# Editing a nanobody against a Myxococcia peptidase A2 protein

The target is a peptidase A2 domain-containing protein from Myxococcia, possibly just one domain of it, and the binder is a nanobody.

Target sequence: MDRPDEKPVAATVTAFDPSADLIYLVAELSGPLGAQKYRFVLDTACAETLITPESVDKLGYSARHGDSITAVTTALDREPGYRLRVSRFEALGYAVTDFRVHVHDLPEESGIDGLIGLNFLRAFNYEIRSKEGRILVSRA

Starting nanobody: QVQLVESGGGLVQPGGRLRLSCAASGFFFIIYEMQWYRQSPGTERELVAAIKGLNSSTDYGDSVKGRFTISRDNAKTTVYLEMNSLKPEDTATYYCSAKGRKADYWGRGTQVTVSS

The predicted pose of the binder on its target:
């Protein structure tokens, strides 16, 4: 029986509701006060990962922990937000330490805490199986 | 920088249809409300349709209800306006707008002409 010379690449599988309007995911973030789980939307059209101030406040972060006050380039009215390194960001079965996020408000009653963007996703190979409601992620 | 670029306008006969597109870039598209406005010479800009961010709920001006449909494609960061049963009074420049907290952002517009 012949086998390929290549080693299999480990993969994780994350389920999502294929009938929902958006892909909702759970991410776990860590900070000085511990870890919390948050509800995110996957956004492959966004270069950055966004989280609300209320969410990072629960972790023990504030604007003074931030790298800089910026006009967030992805914000319409150039409202000041800030960039922050959370000690750990885990989603899709993978964790990244010292992960940069943009802290910015979301519309009222959005029902989510943030958006997962390309700065998280580009470290992985991923496949979205929309009909199955599954995301497959592997590290190269 | 925020960019909104409309396309799909043109000349069409009454009862015809057109589909307008608005390509957006430079902001967190998925969370912001997008709107279509129109304006004829000598008139004020008129809200045609709106689509909220995230939940994508829609609203329409009374004169276009049942004839026009707004939609968005968050993966392509594009807003559409499907216009059916067009009337001469729909003749206008159509503008895409992104609703900011302090100010709205505008495209340059695309012309729609419905000639009898």
């Amino acid at each position: 029986m012949d086998r390929p010379d290549e080693k299999p690449v480990a993969a994780t599988v994350t389920a999502f509701d294929p009938s929902a309007d958006l892909i909702y995911l759970v991410a776990e973030l860590s900070g000085p006060l511990g870890a919390q789980k948050y509800r995110f939307v996957l956004d492959t059209a966004c270069a950055e990962t966004l989280i609300t101030p209320e969410s990072v406040d629960k972790l023990g972060y504030s604007a003074r922990h931030g790298d800089s006050i910026t006009a967030v380039t992805t914000a319409l009215d150039r409202e000041p937000g800030y960039r922050l390194r959370v000690s750990r960001f885990e989603a899709l079965g993978y964790a990244v330490t010292d992960f940069r996020v943009h802290v910015h408000d979301l519309p009222e009653e959005s029902g989510i805490d943030g958006l997962i963007g390309l700065n998280f996703l580009r470290a992985f190979n991923y496949e979205i199986r929309s009909k199955e409601g599954r995301i497959l992620v592997s590290r190269a | 920088q925020v960019q909104l670029v409309e396309s799909g306008g043109g000349l069409v006969q009454p009862g015809g249809r057109l589909r307008l597109s608005c390509a957006a870039s430079g902001f967190f598209f998925i969370i912001y409300e997008m709107q279509w406005y129109r304006q004829s010479p000598g008139t004020e800009r008129e809200l045609v349709a709106a689509i909220k961010g995230l939940n994508s709920s829609t609203d329409y001006g009374d004169s276009v209800k049942g004839r026009f449909t707004i939609s968005r494609d968050n993966a392509k960061t594009t807003v559409y306006l499907e216009m059916n049963s067009l009337k001469p009074e729909d003749t206008a420049t159509y503008y895409c707008s992104a609703k900011g907290r302090k100010a709205d952002y505008w495209g340059r517009g695309t012309q729609v002409t419905v000639s009898s």

The target's site combines strand residues such as Leu50 and Leu115 with loops carrying nonpolar residues (Leu76, Pro107) and acidic ones (Asp77, Glu79). Numbering runs sequentially along each chain, without an antibody scheme.

All structures and binding effects here are model predictions, and experiments might disagree. Each candidate edits the best nanobody so far, called the parent sequence, and is compared with it.

## Candidate 1

The first edit is asparagine 55 to histidine in CDR2, where the asparagine only grazes target Asp21. Following this edit, the complex shows essentially unchanged predicted binding, and the parent sequence stays. Histidine rests against target Ser110 and hydrogen-bonds to its backbone, but binder Phe28 loses target Leu115, perhaps cancelling the gain.

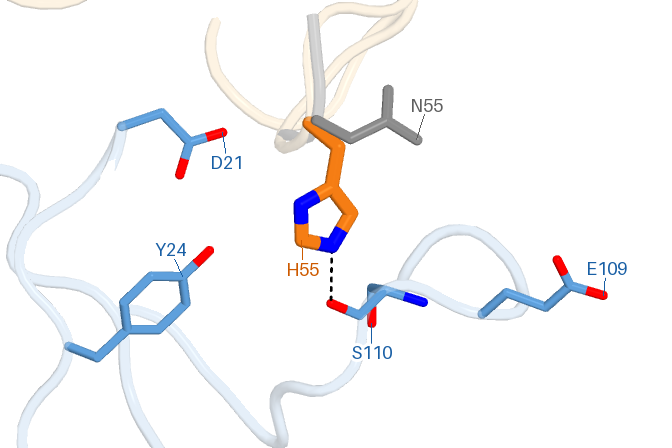
Asparagine 55 (gray) to histidine (orange), with target Asp21, Tyr24 and Ser110 in blue. Each close-up shows one of several predicted models, with close polar atoms joined by dashes; the text follows the consensus of the predictions, so the two can differ.

## Candidate 2

The edits are phenylalanine 28 to isoleucine, isoleucine 30 to lysine, leucine 54 to glycine and arginine 101 to threonine. On the target, Phe28 contacts Cys46, Leu50, Thr74 and Leu115; Ile30 meets Leu115; Leu54 meets Ser110 and Ile112; and Arg101 touches Asp77 and salt-bridges Glu79. Together: a worse predicted binder, which is dropped. No reliable pose emerges, possibly because nonpolar packing and a charge pair are disturbed at once.

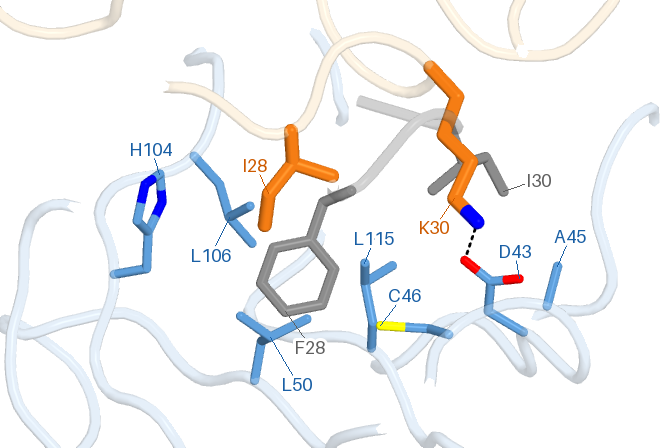
Phenylalanine 28 to isoleucine and isoleucine 30 to lysine, with target Cys46, Leu50 and Leu115.

## Candidate 3

Serine 56, which has no stable target contact, goes to glycine, and CDR3's glycine 100, which brushes target Leu76 and Asp77, goes to leucine. Modelled in complex, this variant is seemingly a stronger binder and becomes the parent sequence.

The nanobody repositions. Leu100 packs against target Pro107, Arg101 reaches target Asp105, and Phe28 gains target Glu48 and His102 while losing its backbone hydrogen bond to Thr74. Binder Val2 and Phe27 leave target Leu76. Gly56 makes no contact, so the leucine's nonpolar packing is a plausible cause, though neither edit is tested alone.

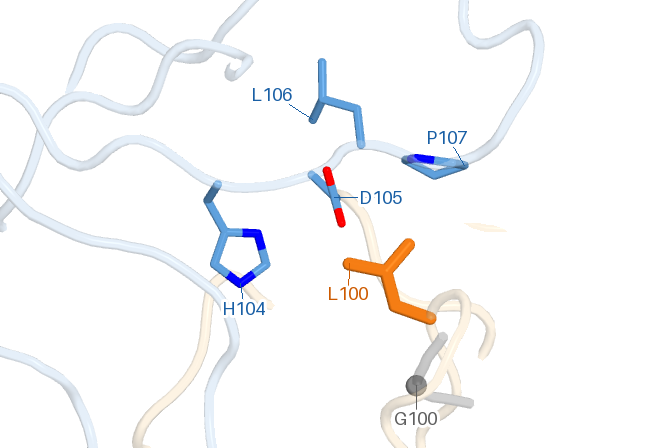
Glycine 100 to leucine near target Asp105 and Pro107, with the old binder overlaid on the new pose.

## Candidate 4

Alanine 103 in CDR3, without a lasting target contact, goes to arginine. I read this edit as a predicted gain for binding, and it is kept. Arginine reaches target Pro80, while binder Phe27 and Phe28 both engage target Glu79. A long, positive side chain probably suits this acidic neighbourhood, although no salt bridge appears.

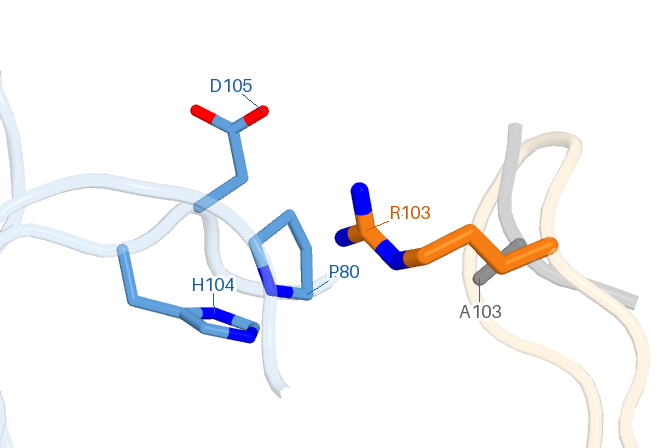
Alanine 103 to arginine, with target Pro80, His104 and Asp105.

## Candidate 5

Phenylalanine 28 goes to glycine in CDR1. Its ring now lies against a broad target patch including Cys46, Leu50, His104 and Leu115, and its backbone hydrogen-bonds to Glu79. After the edit, the complex shows severely impaired predicted binding, so the parent sequence stands. Glycine merely skims the patch, the pose moves, and binder Phe27 loses target Glu79. Lost packing and a floppier loop may both contribute.

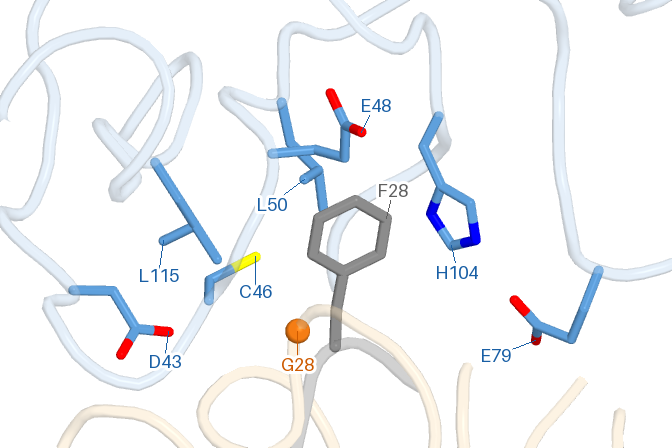
Phenylalanine 28 to glycine, with target Cys46, Leu50, Glu79 and Leu115.

## Candidate 6

The same phenylalanine 28, with the same broad contacts, goes to proline. The result: a better predicted binder, and the new parent sequence. Proline keeps only target Leu50 and Glu79, so contacts alone do not explain the gain. Its ring restricts the backbone and may hold CDR1 in a useful shape, which glycine cannot do.

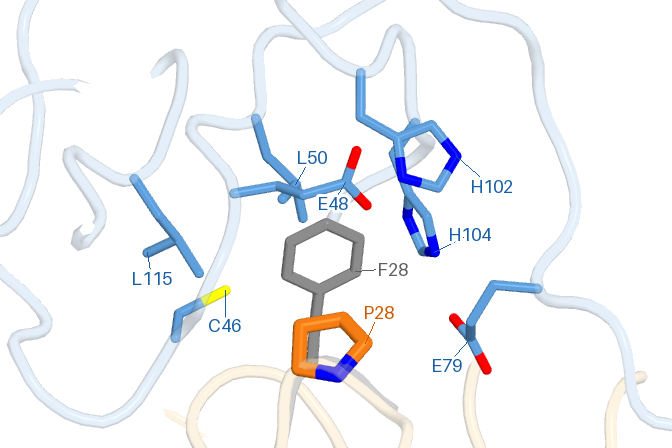
Phenylalanine 28 to proline, with target Glu48, Leu50 and Glu79.

## Candidate 7

Proline 28 goes to serine and arginine 101 to lysine. The proline touches target Leu50 and Glu79; the arginine lies against target Asp105 and hydrogen-bonds to the Leu106 backbone. The modelled variant appears a far weaker binder and is discarded. It finds no dependable pose. Serine gives up rigidity and lysine offers fewer hydrogen-bond donors, and either could be responsible.

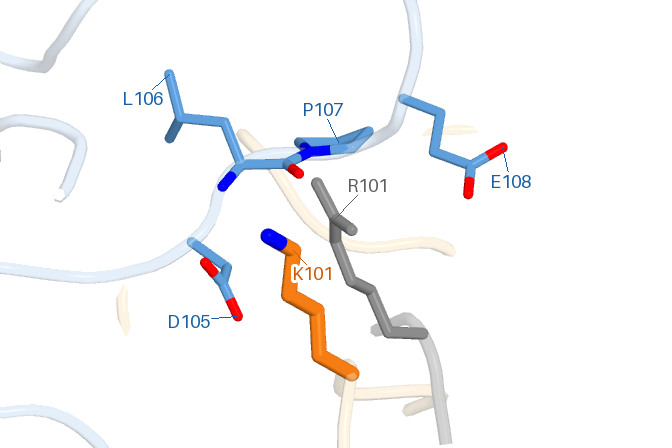
Arginine 101 to lysine, overlaid on the parent's pose near target Asp105 and Leu106.

## Candidate 8

The edits are tyrosine 32 to histidine, leucine 54 to proline, leucine 100 to asparagine and arginine 103 to phenylalanine. On the target, Tyr32 hydrogen-bonds to Glu79; Leu54 nestles among Leu22, Pro107, Ser110 and Ile112; Leu100 meets Pro107; and Arg103 meets Pro80. To my eye this set is a large predicted loss, and it is rejected. The placement becomes uncertain, and with all three CDRs altered, no single edit can be blamed.

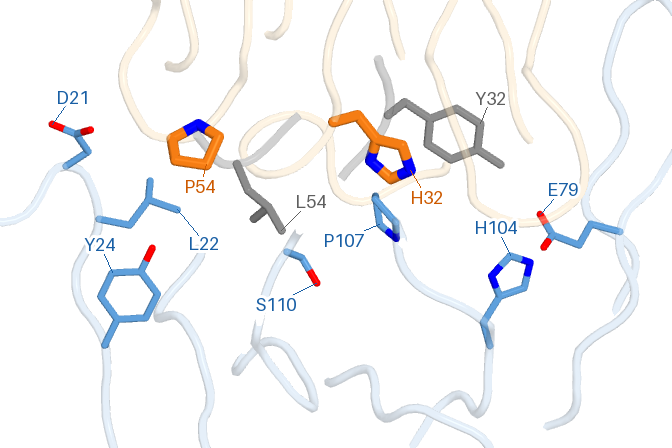
Leucine 54 to proline and tyrosine 32 to histidine, with target Leu22, Glu79 and Pro107.

## Candidate 9

Tyrosine 105, which packs against and hydrogen-bonds to target Glu79, goes to lysine. Following this edit, predicted binding is greatly impaired, and the parent sequence remains. Lysine touches target Asp77 and the pose slides. Although binder Arg101 gains a salt bridge to target Asp105, Phe27 and Pro28 lose target Glu79, and Leu100 loses target Pro107. Positive charge apparently cannot replace the ring and its hydroxyl.

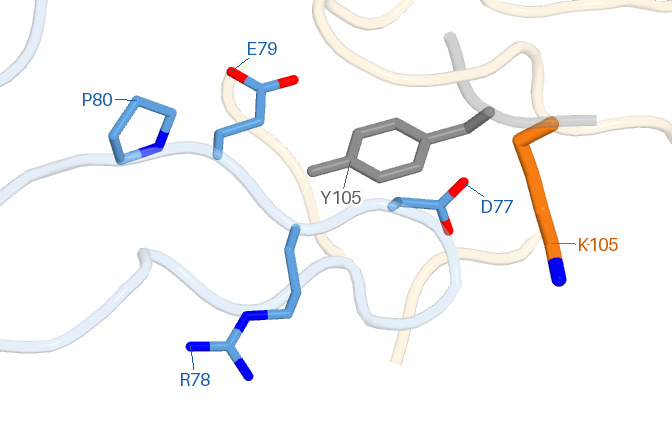
Tyrosine 105 to lysine, with target Asp77, Arg78 and Glu79.

## Candidate 10

Leucines 54 and 100, both against target Pro107, go to tyrosine. Arginine 101, beside target Asp105, goes to lysine, and arginine 103, on target Pro80, to methionine. Combined: a much worse predicted binder, not carried forward. No trustworthy complex results. The larger rings might crowd Pro107, but the arginine edits could matter as much.

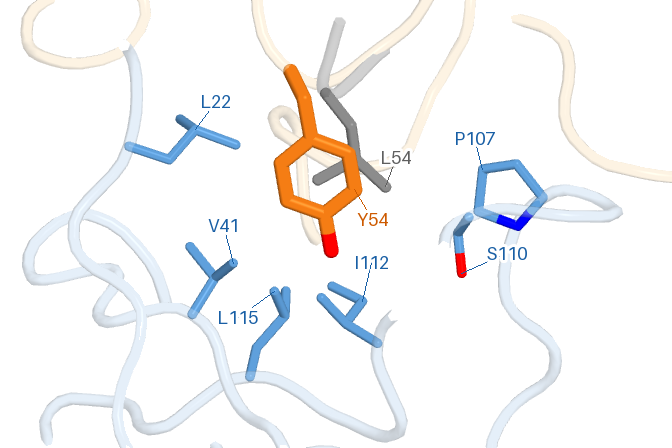
Leucine 54 to tyrosine, overlaid on the parent's pose near target Leu22, Pro107 and Ile112.

## Candidate 11

Tyrosine 32 in CDR1, which rests on and hydrogen-bonds to target Glu79, goes to arginine. Modelled with the target, this variant looks far weaker and is set aside. It has no settled pose. Arginine could in principle pair with glutamate, so the tyrosine's shape probably matters more than charge.

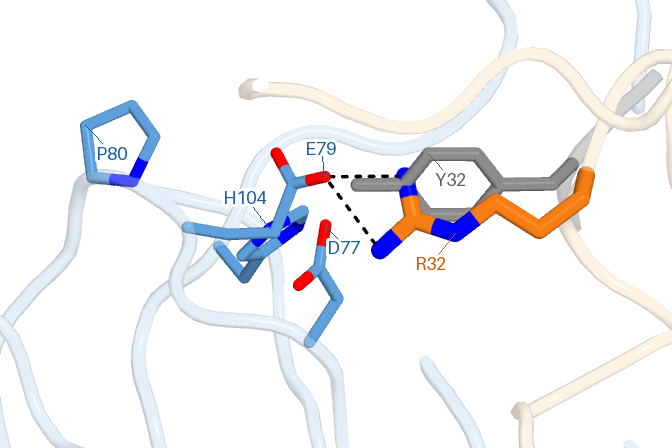
Tyrosine 32 to arginine, with target Asp77, Glu79 and His104.

## Candidate 12

Isoleucine 31 goes to arginine, where the isoleucine tucks against target Leu106, Pro107 and Leu115. As I see it, this is a heavy loss for predicted binding, so Ile31 stays. The nanobody cannot be placed reliably, probably because a long, charged side chain is costly to bury among nonpolar residues.

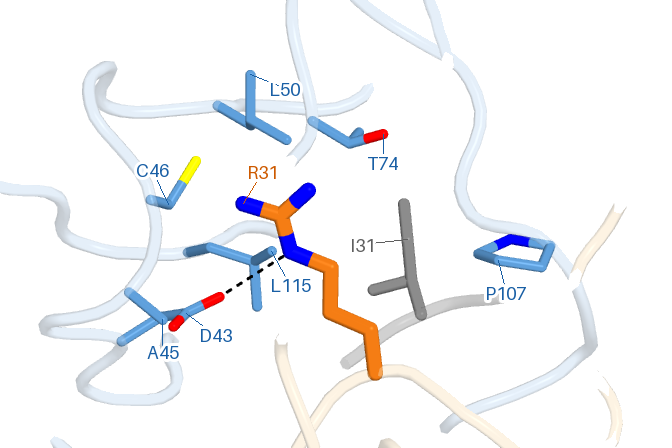
Isoleucine 31 to arginine, with target Leu50, Pro107 and Leu115.

## Candidate 13

Isoleucine 30, touching target Asp43 and Leu115, goes to leucine. With this edit, the complex shows improved predicted binding, giving a new parent sequence. Leucine retains only Asp43, so the contacts leave the gain unexplained. Moving the side chain's branch away from the backbone may ease the loop's fit.

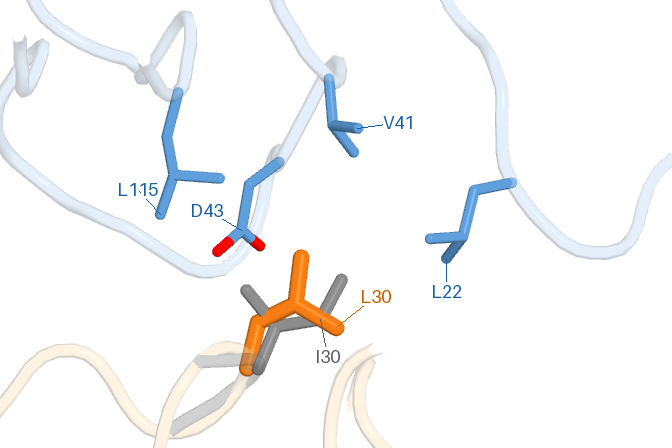
Isoleucine 30 to leucine, with target Val41, Asp43 and Leu115.

## Candidate 14

Isoleucine 31 goes to asparagine, while tyrosine 32, leucine 54 and arginine 103 each go to lysine. Ile31 and Leu54 cover the target surface around Pro107, Tyr32 holds target Glu79, and Arg103 touches target Pro80 and hydrogen-bonds to the Arg78 backbone. The outcome: a far worse predicted binder, which is dropped. No credible pose remains. Polar groups on nonpolar surface are a likely problem, though the edits cannot be separated.

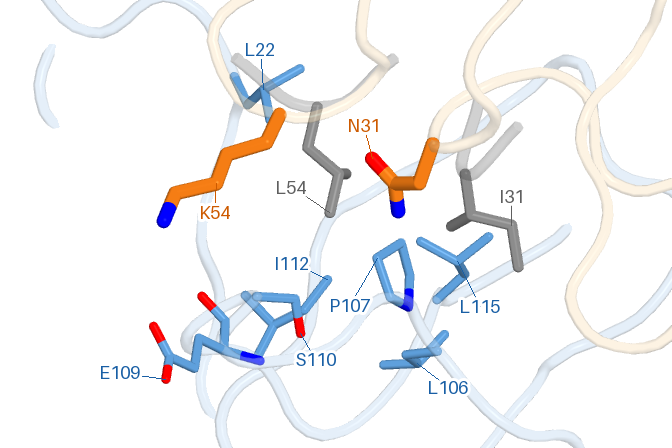
Isoleucine 31 to asparagine and leucine 54 to lysine, overlaid on the parent's pose near target Leu106, Pro107 and Ile112.

## Candidate 15

Glutamate 33 in CDR1, which has no persistent target contact, goes to aspartate. The modelled variant is seemingly about the same as a binder, and the parent sequence stays. Aspartate keeps the charge and likewise engages nothing on the target.

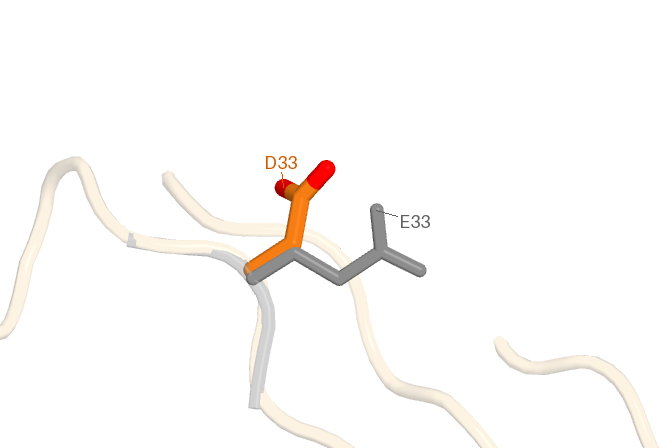
Glutamate 33 to aspartate, with no target residue close enough to draw.

## Candidate 16

Serine 57 in CDR2, also without a stable contact, goes to lysine. I take this as roughly a non-event for predicted binding, and it is not adopted. Lysine finds no target partner either, so its charge probably has little to act on.

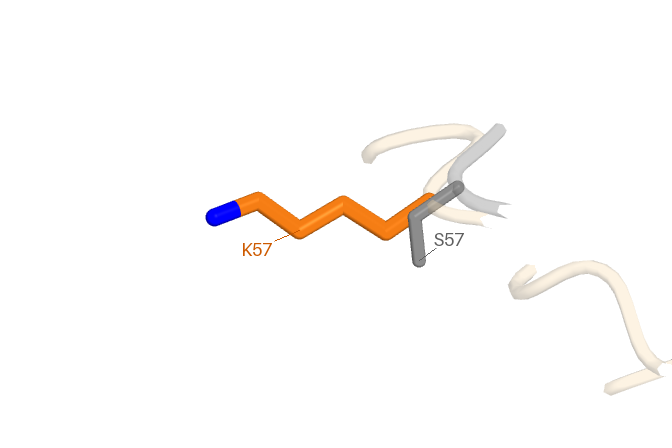
Serine 57 to lysine, with no target residue within drawing range.

## Candidate 17

The edits are glutamate 33 to aspartate, asparagine 55 to histidine, serine 57 to lysine and aspartate 104 to glutamate. None of the old residues holds a steady target contact. Following these edits, the complex shows improved predicted binding, and all are kept.

Only His55 engages the target, hydrogen-bonding to Asp21 and packing against Asp21 and Leu22. Meanwhile, binder Leu54 loses target Ile112 and Arg103 loses target Pro80. Histidine may help now that the pose has changed, but it made little difference in candidate 1 and is not isolated here.

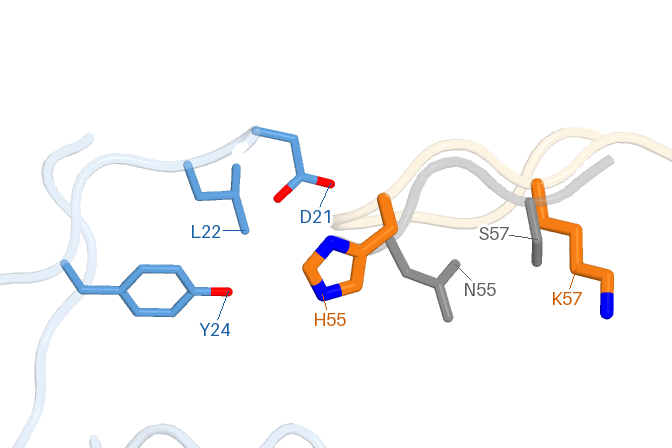
Asparagine 55 to histidine and serine 57 to lysine, with target Asp21, Leu22 and Tyr24.

## What the predictions favor

Candidate 17 is the best design overall, with a confidently modelled interface and far better predicted binding than the starting nanobody.

Final nanobody: QVQLVESGGGLVQPGGRLRLSCAASGFPFLIYDMQWYRQSPGTERELVAAIKGLHGKTDYGDSVKGRFTISRDNAKTTVYLEMNSLKPEDTATYYCSAKLRKREYWGRGTQVTVSS

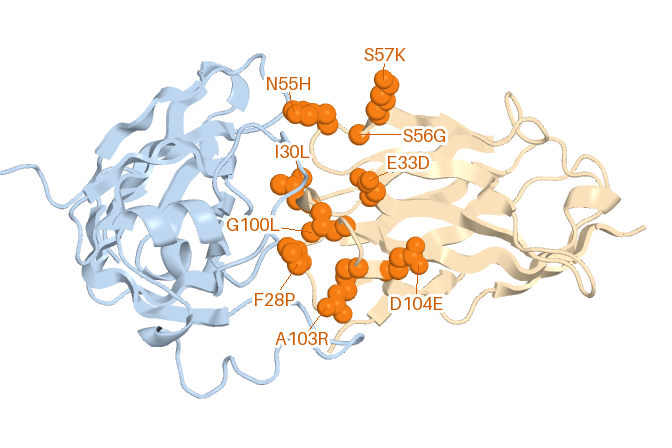
The final complex, with the target pale blue, the binder pale orange and side chains that differ from the start as orange spheres.

The predictions favor nonpolar side chains around target Pro107, supplied by binder Ile31, Leu54 and Leu100. At target Glu79 they favor tyrosines 32 and 105, which both pack and hydrogen-bond. CDR1 fares best with a rigid proline at 28, against target Leu50, and leucine at 30, beside target Asp43.

Long hydrogen-bond donors appear to suit the target's loop backbones: binder Arg101 reaches Leu106, and Arg103 ends up reaching Ala75 and Leu76. Binder His55 may add a hold on target Asp21, while positions 33 and 57 tolerate the edits tried.

The predictions argue against glycine at 28, charge at 31, and swapping either tyrosine for a positive residue simply because the target is acidic nearby.